Client: How does an antibody grip a surface where oily side chains sit among charged ones and exposed backbone needs hydrogen-bond partners? My target is the cellobiose-specific IIB component of a Clostridiaceae PTS system, or possibly one domain of it.

Target sequence: MINIVLFCSTGLSTTLLVKKMEQAAKKKDLMIQVASYPESAMKKYIKEADVVLVGPQVRHALLEIKEVCDAHKVPLEAISTRDYGSMDGEKILSQALRLFSLHHPVEVSEDLQ

Starting antibody Fv: VH: EVQLVQSGAEVKKPGESLKISCKGSGYDSGLRAIGWVRQMPGKGLEWMGIIYIYIGIKRYSPSFQGQVTISADKSITTAYLQWSSLKASDTAMYYCARASLSYGGAYEYWGQGTLVTVSS VL: DIVMTQTPLSSPVTLGQPASISCRSSQSLLSLIGKNLLSWLQQRPGQPPRLLIYKASNRASGVPDRFSGSGAGTDFTLKISRVEAEDVGVYYCMQSVTLIFTFGGGTKVEIK

This is the structural model for those sequences.
């Protein structure tokens, strides 16, 4: 499984985003798991992550999260306020997968389109 | 019903190249996450790697990194396992399997296997 | 890599009697969503592997109810309540929680 960890504020918006990302993954049968945690749990959950995304509400903790991510060689990126606000689960999932590909470089199949 | 049909048995000499195939067929035959598994004669199962066809990502077991190439052709729903130079120690049964997200990454569908024999 | 250790290596069993197979992992198999991503495979002689159990305790389609899986975290068990002749083969546990999947070494079930 590709493990995607979100650090966002808790609430209904974050729960909905995770569900939309799960729905997008299920539609394409992508071998991913996505979960959201408070930033206070970062040391526990970054260790289990292949990719970390950070929501707009926790952006000022980005340097601290980045330090922990760098220590575990886990790629990190911020979610734009626009993408988060629209709850675009497919686009945010695509962001996570692109980030994963850049930091876990593999031979891209020439037969894929 | 989904089926994975592998190419036939191969008898090869050391140093030869080989590409074996795994074709998806049946209802919803898409090759989304295909793993390759080696089983040496009388031994257990060894995970070789996986290809995520839809997103173009692949991963190898450290033991097989640089030893084989995993690839796919989405247009014909086929995954491949390839050696550039076979060794006698590559003599084994090779299975392809499709991982299922709803089953938590378990291999729900298995090919019939391809026996590869490498001898001088 | 997560190391998967199976015991026993061989389980001779009398027809109609129960069998129990253990799988231990070097790390927790609990996923981000709180599911144990442990599966059990059966390989009958001369056949490809077949999925029996997924997510530790769920039977795959067409698997008889005499097969049951249990456990969590690092310790898992496959049970066959009453062994039948067709249950002869090798049983493997597998984890799919990480990017690199790993198998247990296998447990051979045979009729004594």
């Amino acid at each position: 499984m590709i493990n995607i960890v979100l650090f966002c504020s808790t609430g209904l918006s974050t729960t909905l985003l995770v569900k939309k990302m799960e729905q997008a993954a299920k539609k394409k049968d992508l071998m991913i798991q996505v979960a959201s945690y408070p930033e206070s749990a970062m040391k526990k959950y970054i260790k289990e992550a292949d990719v970390v995304l950070v929501g707009p509400q926790v952006r000022h903790a980005l340097l601290e999260i980045k330090e922990v991510c760098d220590a575990h060689k886990v790629p990190l990126e911020a979610i734009s306020t626009r993408d988060y606000g629209s709850m675009d689960g497919e686009k945010i999932l695509s962001q996570a997968l692109r980030l994963f590909s850049l930091h876990h470089p593999v031979e891209v199949s020439e037969d894929l389109q | 019903e989904v089926q994975l049909v592998q190419s036939g048995a191969e008898v090869k000499k050391p140093g030869e190249s080989l590409k074996i195939s795994c074709k998806g067929s049946g209802y919803d035959s898409g090759l989304r996450a295909i793993g390759w598994v080696r089983q040496m004669p009388g031994k257990g199962l060894e995970w070789m790697g996986i290809i995520y066809i839809y997103i173009g990502i692949k991963r190898y077991s450290p033991s097989f990194q640089g030893q084989v190439t995993i690839s796919a052709d989405k247009s014909i729903t086929t995954a491949y396992l390839q050696w550039s130079s076979l060794k006698a120690s590559d003599t084994a049964m090779y299975y392809c399997a499709r991982a299922s997200l709803s089953y938590g990454g378990a291999y729900e569908y298995w090919g019939q296997g391809t026996l590869v024999t490498v001898s001088s | 890599d997560i190391v998967m250790t199976q015991t026993p290596l061989s389980s001779p069993v009398t027809l109609g009697q129960p069998a129990s197979i253990s799988c231990r992992s070097s790390q927790s198999l609990l996923s981000l969503i709180g599911k144990n991503l442990l599966s059990w495979l059966q390989q009958r002689p001369g056949q490809p592997p077949r999925l029996l159990i997924y997510k530790a305790s769920n039977r795959a389609s067409g698997v008889p109810d005499r097969f049951s899986g249990s456990g969590a975290g690092t310790d898992f068990t496959l049970k066959i309540s009453r062994v039948e002749a067709e249950d002869v083969g090798v049983y493997y546990c597998m984890q799919s929680v990480t990017l690199i999947f790993t198998f247990g070494g296998g447990t051979k079930v045979e009729i004594k």

Consultant: It has to match both shape and polarity. Every structure and outcome here is a computed prediction about the interface, not a measurement. H: and L: mark the antibody's heavy and light chains, target residues have no prefix, and numbering is sequential along each chain. Each mutant is built on and compared with the reference, the best design so far.

Client: What does H:S100→M + L:I33→L do?

Consultant: It is predicted to weaken binding. Methionine, like serine, only grazes D29 and M31, and leucine rests against Q33 as isoleucine does. A backbone hydrogen bond from L:V97 to N3 disappears, which may account for the cost.

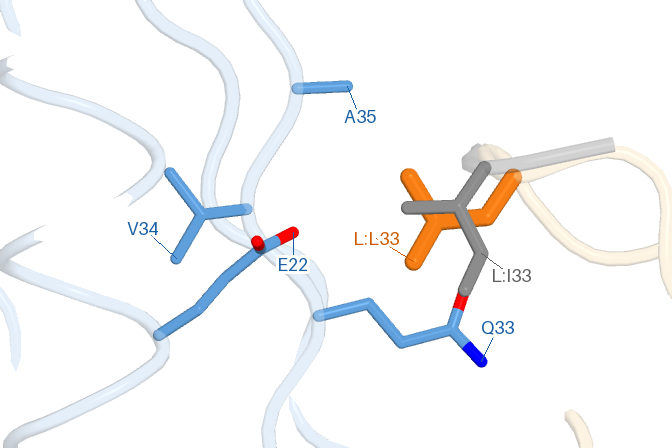
L:I33→L near E22, Q33, V34 and A35, with the old side chain gray, the new one orange and target residues blue. Each close-up shows one of several predicted models, with close polar atoms joined by dashes; the description keeps to bonds found in a majority of the models.

Client: And L:L32→I + L:K35→E?

Consultant: This mutant is expected to be a stronger binder and becomes the reference. Isoleucine keeps the N3 contact and the backbone hydrogen bond to Y37, trading V5 for Q33, V34 and A35. Glutamate hydrogen-bonds to Q33, where lysine has no steady partner. A carboxylate suits glutamine's amide, but either substitution could supply the gain.

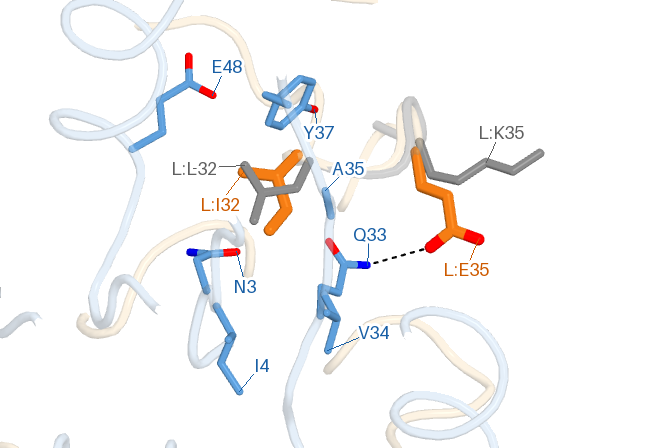
L:L32→I + L:K35→E with N3, Q33, V34, A35 and Y37.

Client: How about H:R59→N + L:S31→T?

Consultant: The predicted effect is strongly negative. Asparagine gives up arginine's hydrogen bond to target H104 and merely brushes P105 and V106. Threonine keeps serine's bond to Q33, and backbone bonds to E107 and S109 appear elsewhere, so the contacts do not explain a loss this large.

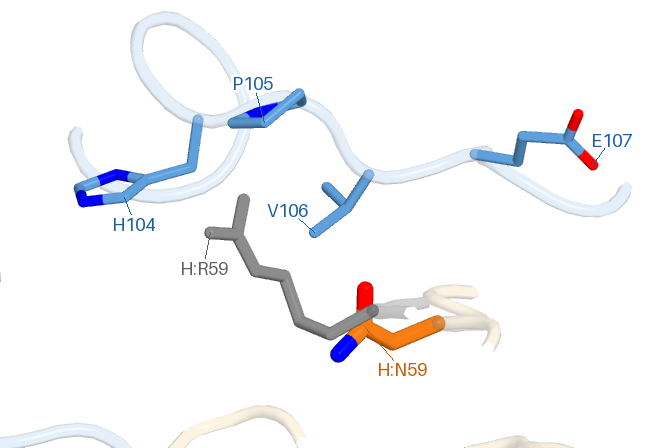
H:R59→N beside target H104, P105, V106 and E107.

Client: What comes of H:I57→F + H:G105→I?

Consultant: It is predicted to weaken binding greatly. Phenylalanine stays on F100 but exchanges S101 for target H104. The new isoleucine hardly reaches M31, while nearby H:L101 loses its packing on M1 and M31. Added bulk may displace that loop, though neither substitution can be singled out.

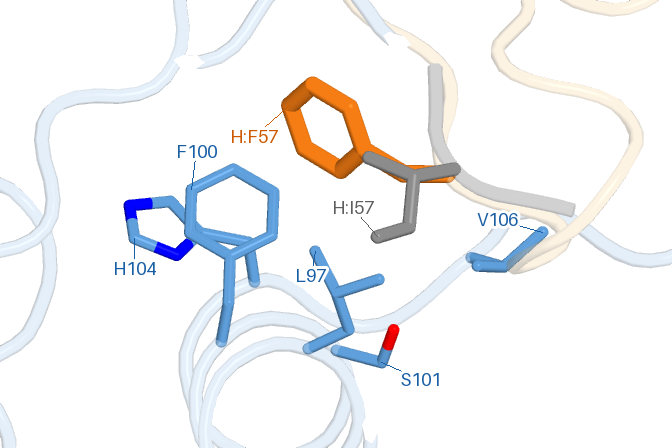
H:I57→F among target L97, F100, S101, H104 and V106.

Client: And H:G104→V + L:S96→W?

Consultant: Expect a much weaker binder. In the reference, H:G104 lies close to M1 and M31, and L:S96 bonds to M1 backbone to backbone. The mutant has no reliable modelled placement, so crowding around M1 is only an inference.

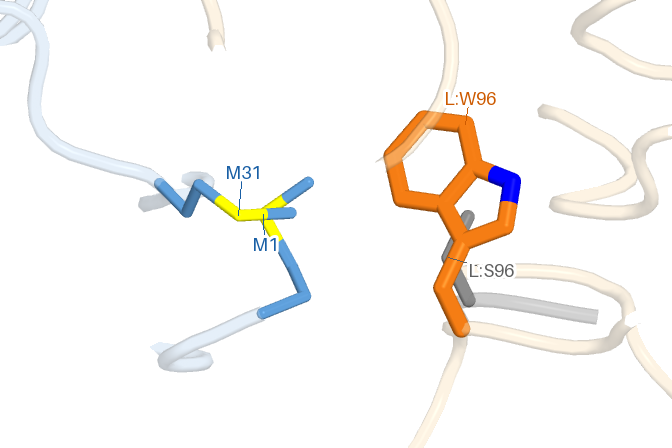
L:S96→W next to M1 and M31.

Client: What about H:I57→R + L:L37→S?

Consultant: Binding is predicted to weaken sharply. Arginine hydrogen-bonds to S101 and meets V108, but abandons isoleucine's contact with F100. Serine loses leucine's packing on M1, and the bond from L:E35 to Q33 goes too. The polar replacements seem to compensate poorly for lost hydrophobic contact.

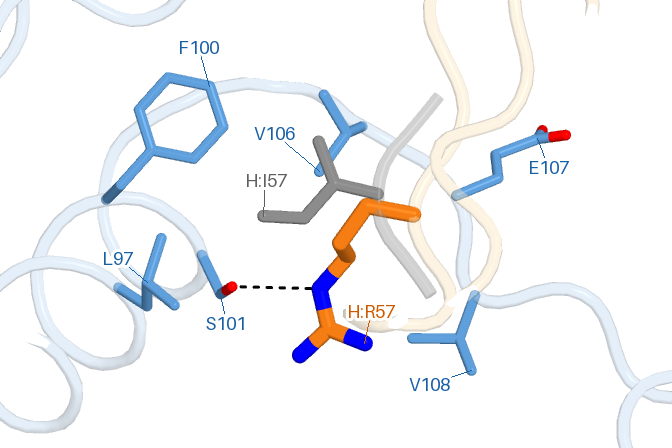
H:I57→R with L97, F100, S101 and V108.

Client: How does H:R59→N + H:G105→H fare?

Consultant: The predicted effect is large and negative. The reference has arginine bonded to target H104 and glycine skimming M1 and M31, but the mutant's contacts are too uncertain to describe. Histidine may need room that is unavailable there.

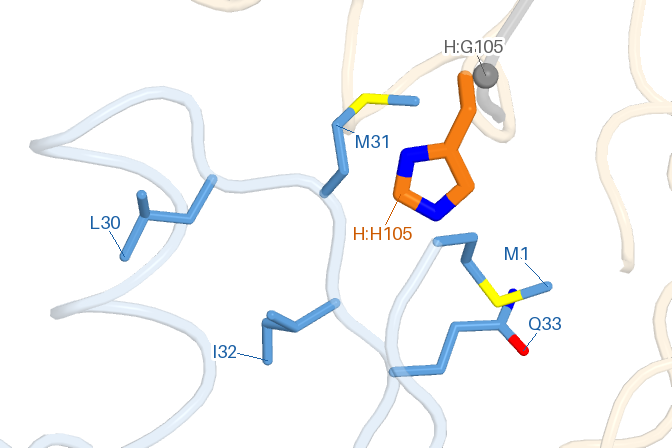
H:G105→H near M1, L30, M31, I32 and Q33.

Client: And H:R32→N + H:Y52→M?

Consultant: This pair is predicted to strengthen binding and is carried into the reference. Asparagine stays against D29, replacing arginine's salt bridge with a hydrogen bond to the K28 backbone. Methionine keeps tyrosine's M31 contact and adds I2, perhaps because a flexible nonpolar chain settles more easily there. H:A33 also meets M31, and L:L99 gains a backbone bond to M1. The credit belongs to the pair.

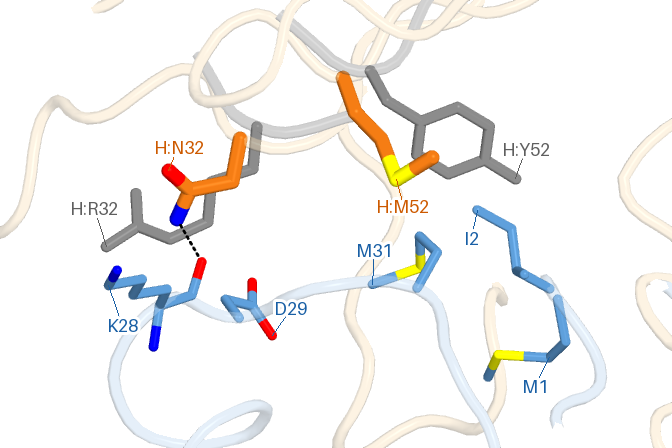
H:R32→N + H:Y52→M with I2, K28, D29 and M31.

Client: What does H:N32→V + H:K58→E change?

Consultant: The predicted effect is about neutral, so the reference stays. Valine loses asparagine's contacts with K28 and D29, and glutamate leaves E107, as like charges might. New packing of H:I57 on S101 and H:A99 on M31 may offset this.

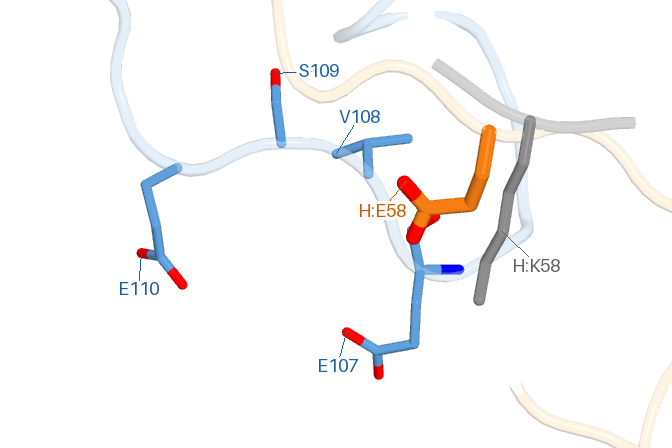
H:K58→E beside E107, V108, S109 and E110.

Client: And H:N32→R + H:Y54→E?

Consultant: Binding is expected to be much the same, and neither substitution is kept. Arginine trades the K28 backbone bond for a salt bridge to D29, while H:R98 loses its own bridge to D29, possibly an even exchange. Glutamate lies against K28 as tyrosine does.

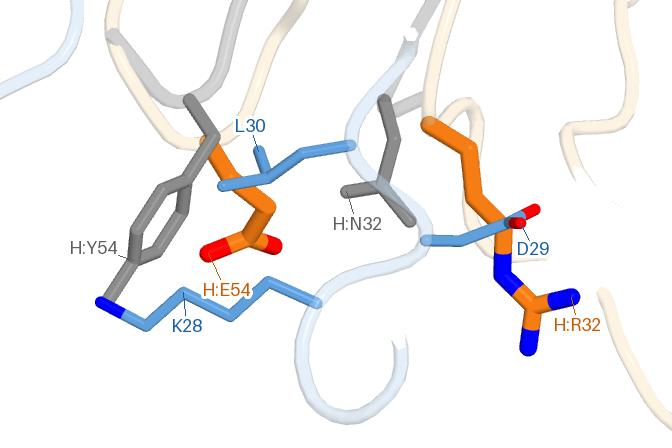
H:N32→R + H:Y54→E near K28, D29 and L30.

Client: What about H:I57→D + H:L101→D?

Consultant: This is expected to be a far weaker binder. In the reference, H:I57 touches F100, and H:L101 nestles among M1, A25, K26, D29, L30 and M31. No dependable arrangement emerges for the mutant. Burying carboxylates against largely nonpolar surfaces probably costs too much in lost hydration.

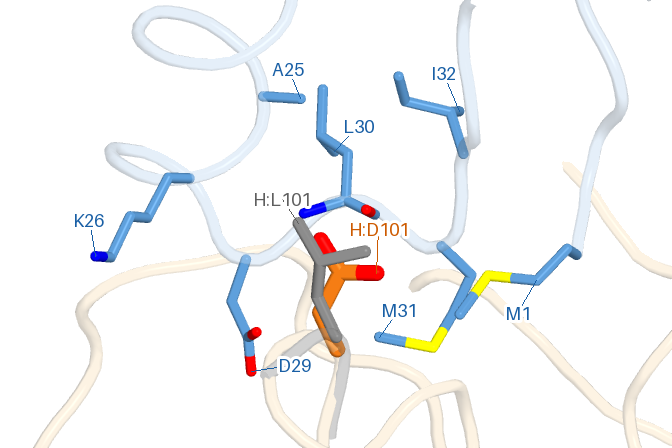
H:L101→D laid onto the reference's pose, among M1, A25, K26, D29, L30 and M31.

Client: How does H:N32→R + H:R59→N do?

Consultant: The predicted effect is positive, making this the reference. Arginine rests on D29 without the K28 bond. Asparagine leaves target F100 and H104 for V106, while H:G56 gains a backbone bond to S109 and H:I51 meets L112. The shorter side chain may let the target's tail lie closer. Since H:R59→N also appears in two heavy losses, its value seems to depend on the accompanying substitutions.

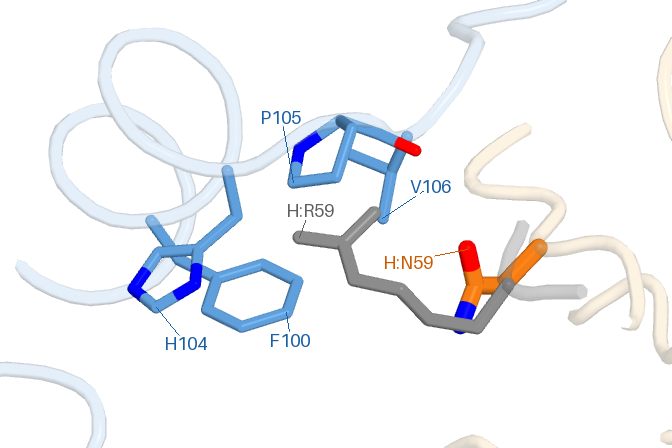
H:R59→N with target F100, H104, P105 and V106.

Client: And H:G56→V + L:S96→Y?

Consultant: It is predicted to weaken binding severely. Both positions keep their backbone bonds, to S109 and M1 respectively, and valine adds packing on V108, S109 and L112. However, H:K74 loses its bond to the L112 backbone, H:A33 leaves M31 and H:M52 leaves L30. The larger residues may strain the surrounding fit.

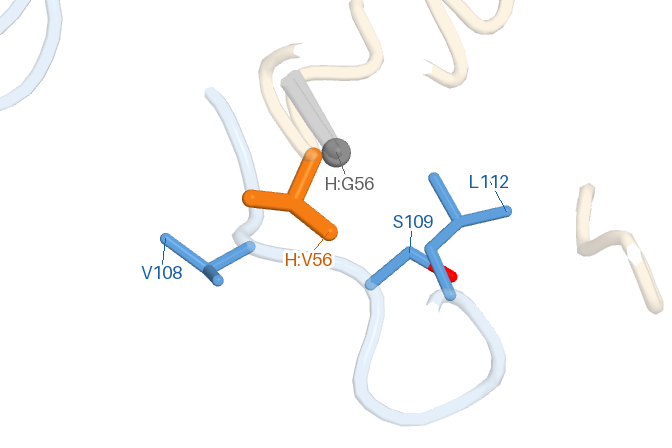
H:G56→V beside V108, S109 and L112.

Client: What happens with H:I55→Y + L:I32→A?

Consultant: A much weaker binder is expected. Tyrosine keeps L30 and hydrogen-bonds to K28, but loses L97. Alanine holds on to N3 and Y37 while giving up V5, Q33, V34, A35 and E48. Lost nonpolar packing at either position is a plausible cause.

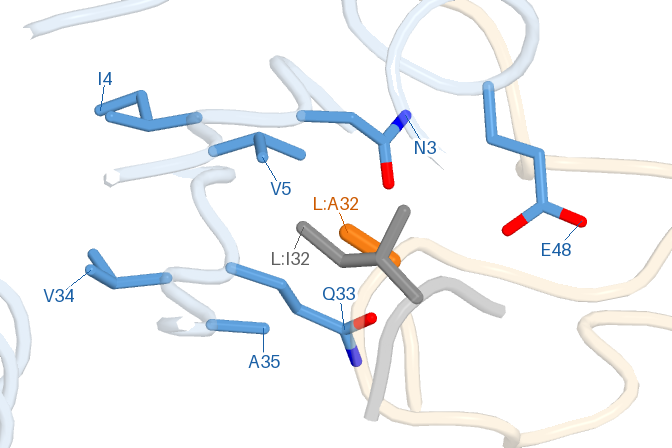
L:I32→A with N3, V5, Q33, V34, A35 and E48.

Client: And L:S31→L + L:I33→Y?

Consultant: The predicted effect is heavily negative. Leucine has no hydroxyl, and serine's hydrogen bond to Q33 vanishes. Tyrosine shifts from Q33 to V34, bonding to its backbone, while L:I32 loses N3 and V5. The bulkier neighbours may pull that isoleucine out of place.

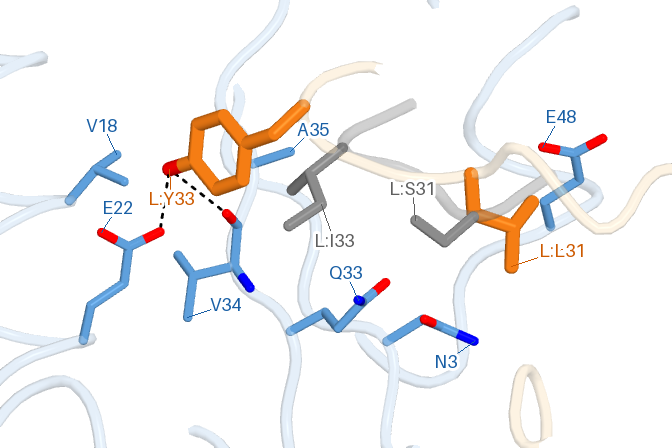
L:S31→L + L:I33→Y near N3, Q33, V34 and A35.

Client: What about H:I55→L + H:K58→Y?

Consultant: That is predicted to weaken binding. Leucine preserves the contacts with L30 and L97. Tyrosine still lies on E107 but lacks lysine's salt bridge and backbone bond. That loss may matter in this reference, although the earlier mutant with glutamate there is neutral, and leucine's different shape could contribute.

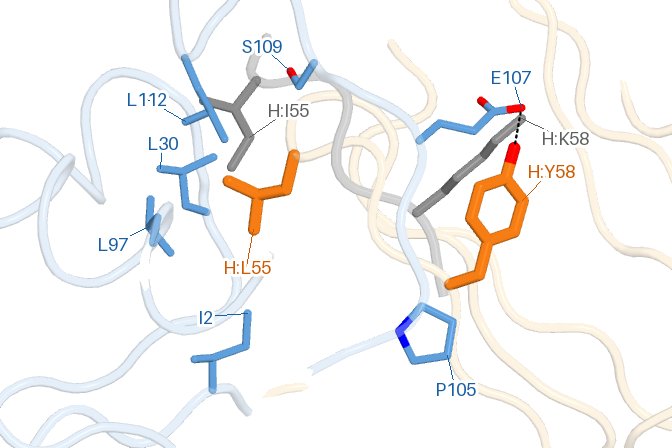
H:I55→L + H:K58→Y with L30, L97 and E107.

Client: Which design comes out best overall?

Consultant: The reference produced by H:N32→R + H:R59→N, which is expected to be a far stronger binder than the start. With H:R32 restored, its net substitutions are H:Y52→M + H:R59→N + L:L32→I + L:K35→E, and its interface is predicted with confidence.

Final sequence: VH: EVQLVQSGAEVKKPGESLKISCKGSGYDSGLRAIGWVRQMPGKGLEWMGIIMIYIGIKNYSPSFQGQVTISADKSITTAYLQWSSLKASDTAMYYCARASLSYGGAYEYWGQGTLVTVSS VL: DIVMTQTPLSSPVTLGQPASISCRSSQSLLSIIGENLLSWLQQRPGQPPRLLIYKASNRASGVPDRFSGSGAGTDFTLKISRVEAEDVGVYYCMQSVTLIFTFGGGTKVEIK

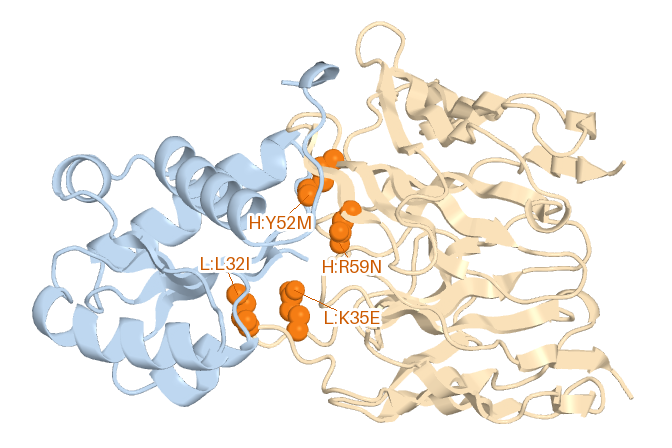
The whole final complex, with the target pale blue, the binder pale orange and side chains that differ from the start as orange spheres.

Client: So what does this target want from a binder?

Consultant: The predictions favor medium-sized nonpolar side chains at the core: H:L101 against M1, A25, L30 and M31, H:M52 on L30 and M31, and H:I55 and H:I57 around L97. They favor L:I32 spread across N3, V5 and Q33 through A35, with polar L:S31 and L:E35 hydrogen-bonding to Q33.

Backbone bonds hold both ends of the target in the model. L:S96, L:T98 and L:L99 pair with M1, while H:G56 and H:K58 pair with S109 and E107, beside a short H:N59 on V106. Heavy-chain positions 32 and 54 appear more tolerant.

The substitutions come in pairs, so rules for single positions remain inferences. Still, the predictions disfavor bulk in place of H:G56, H:G104, H:G105, L:S31 or L:S96, charge at H:I57 or H:L101, and trimming L:I32 or L:L37. They favor preserving the existing packing over gaining a hydrogen bond at its expense.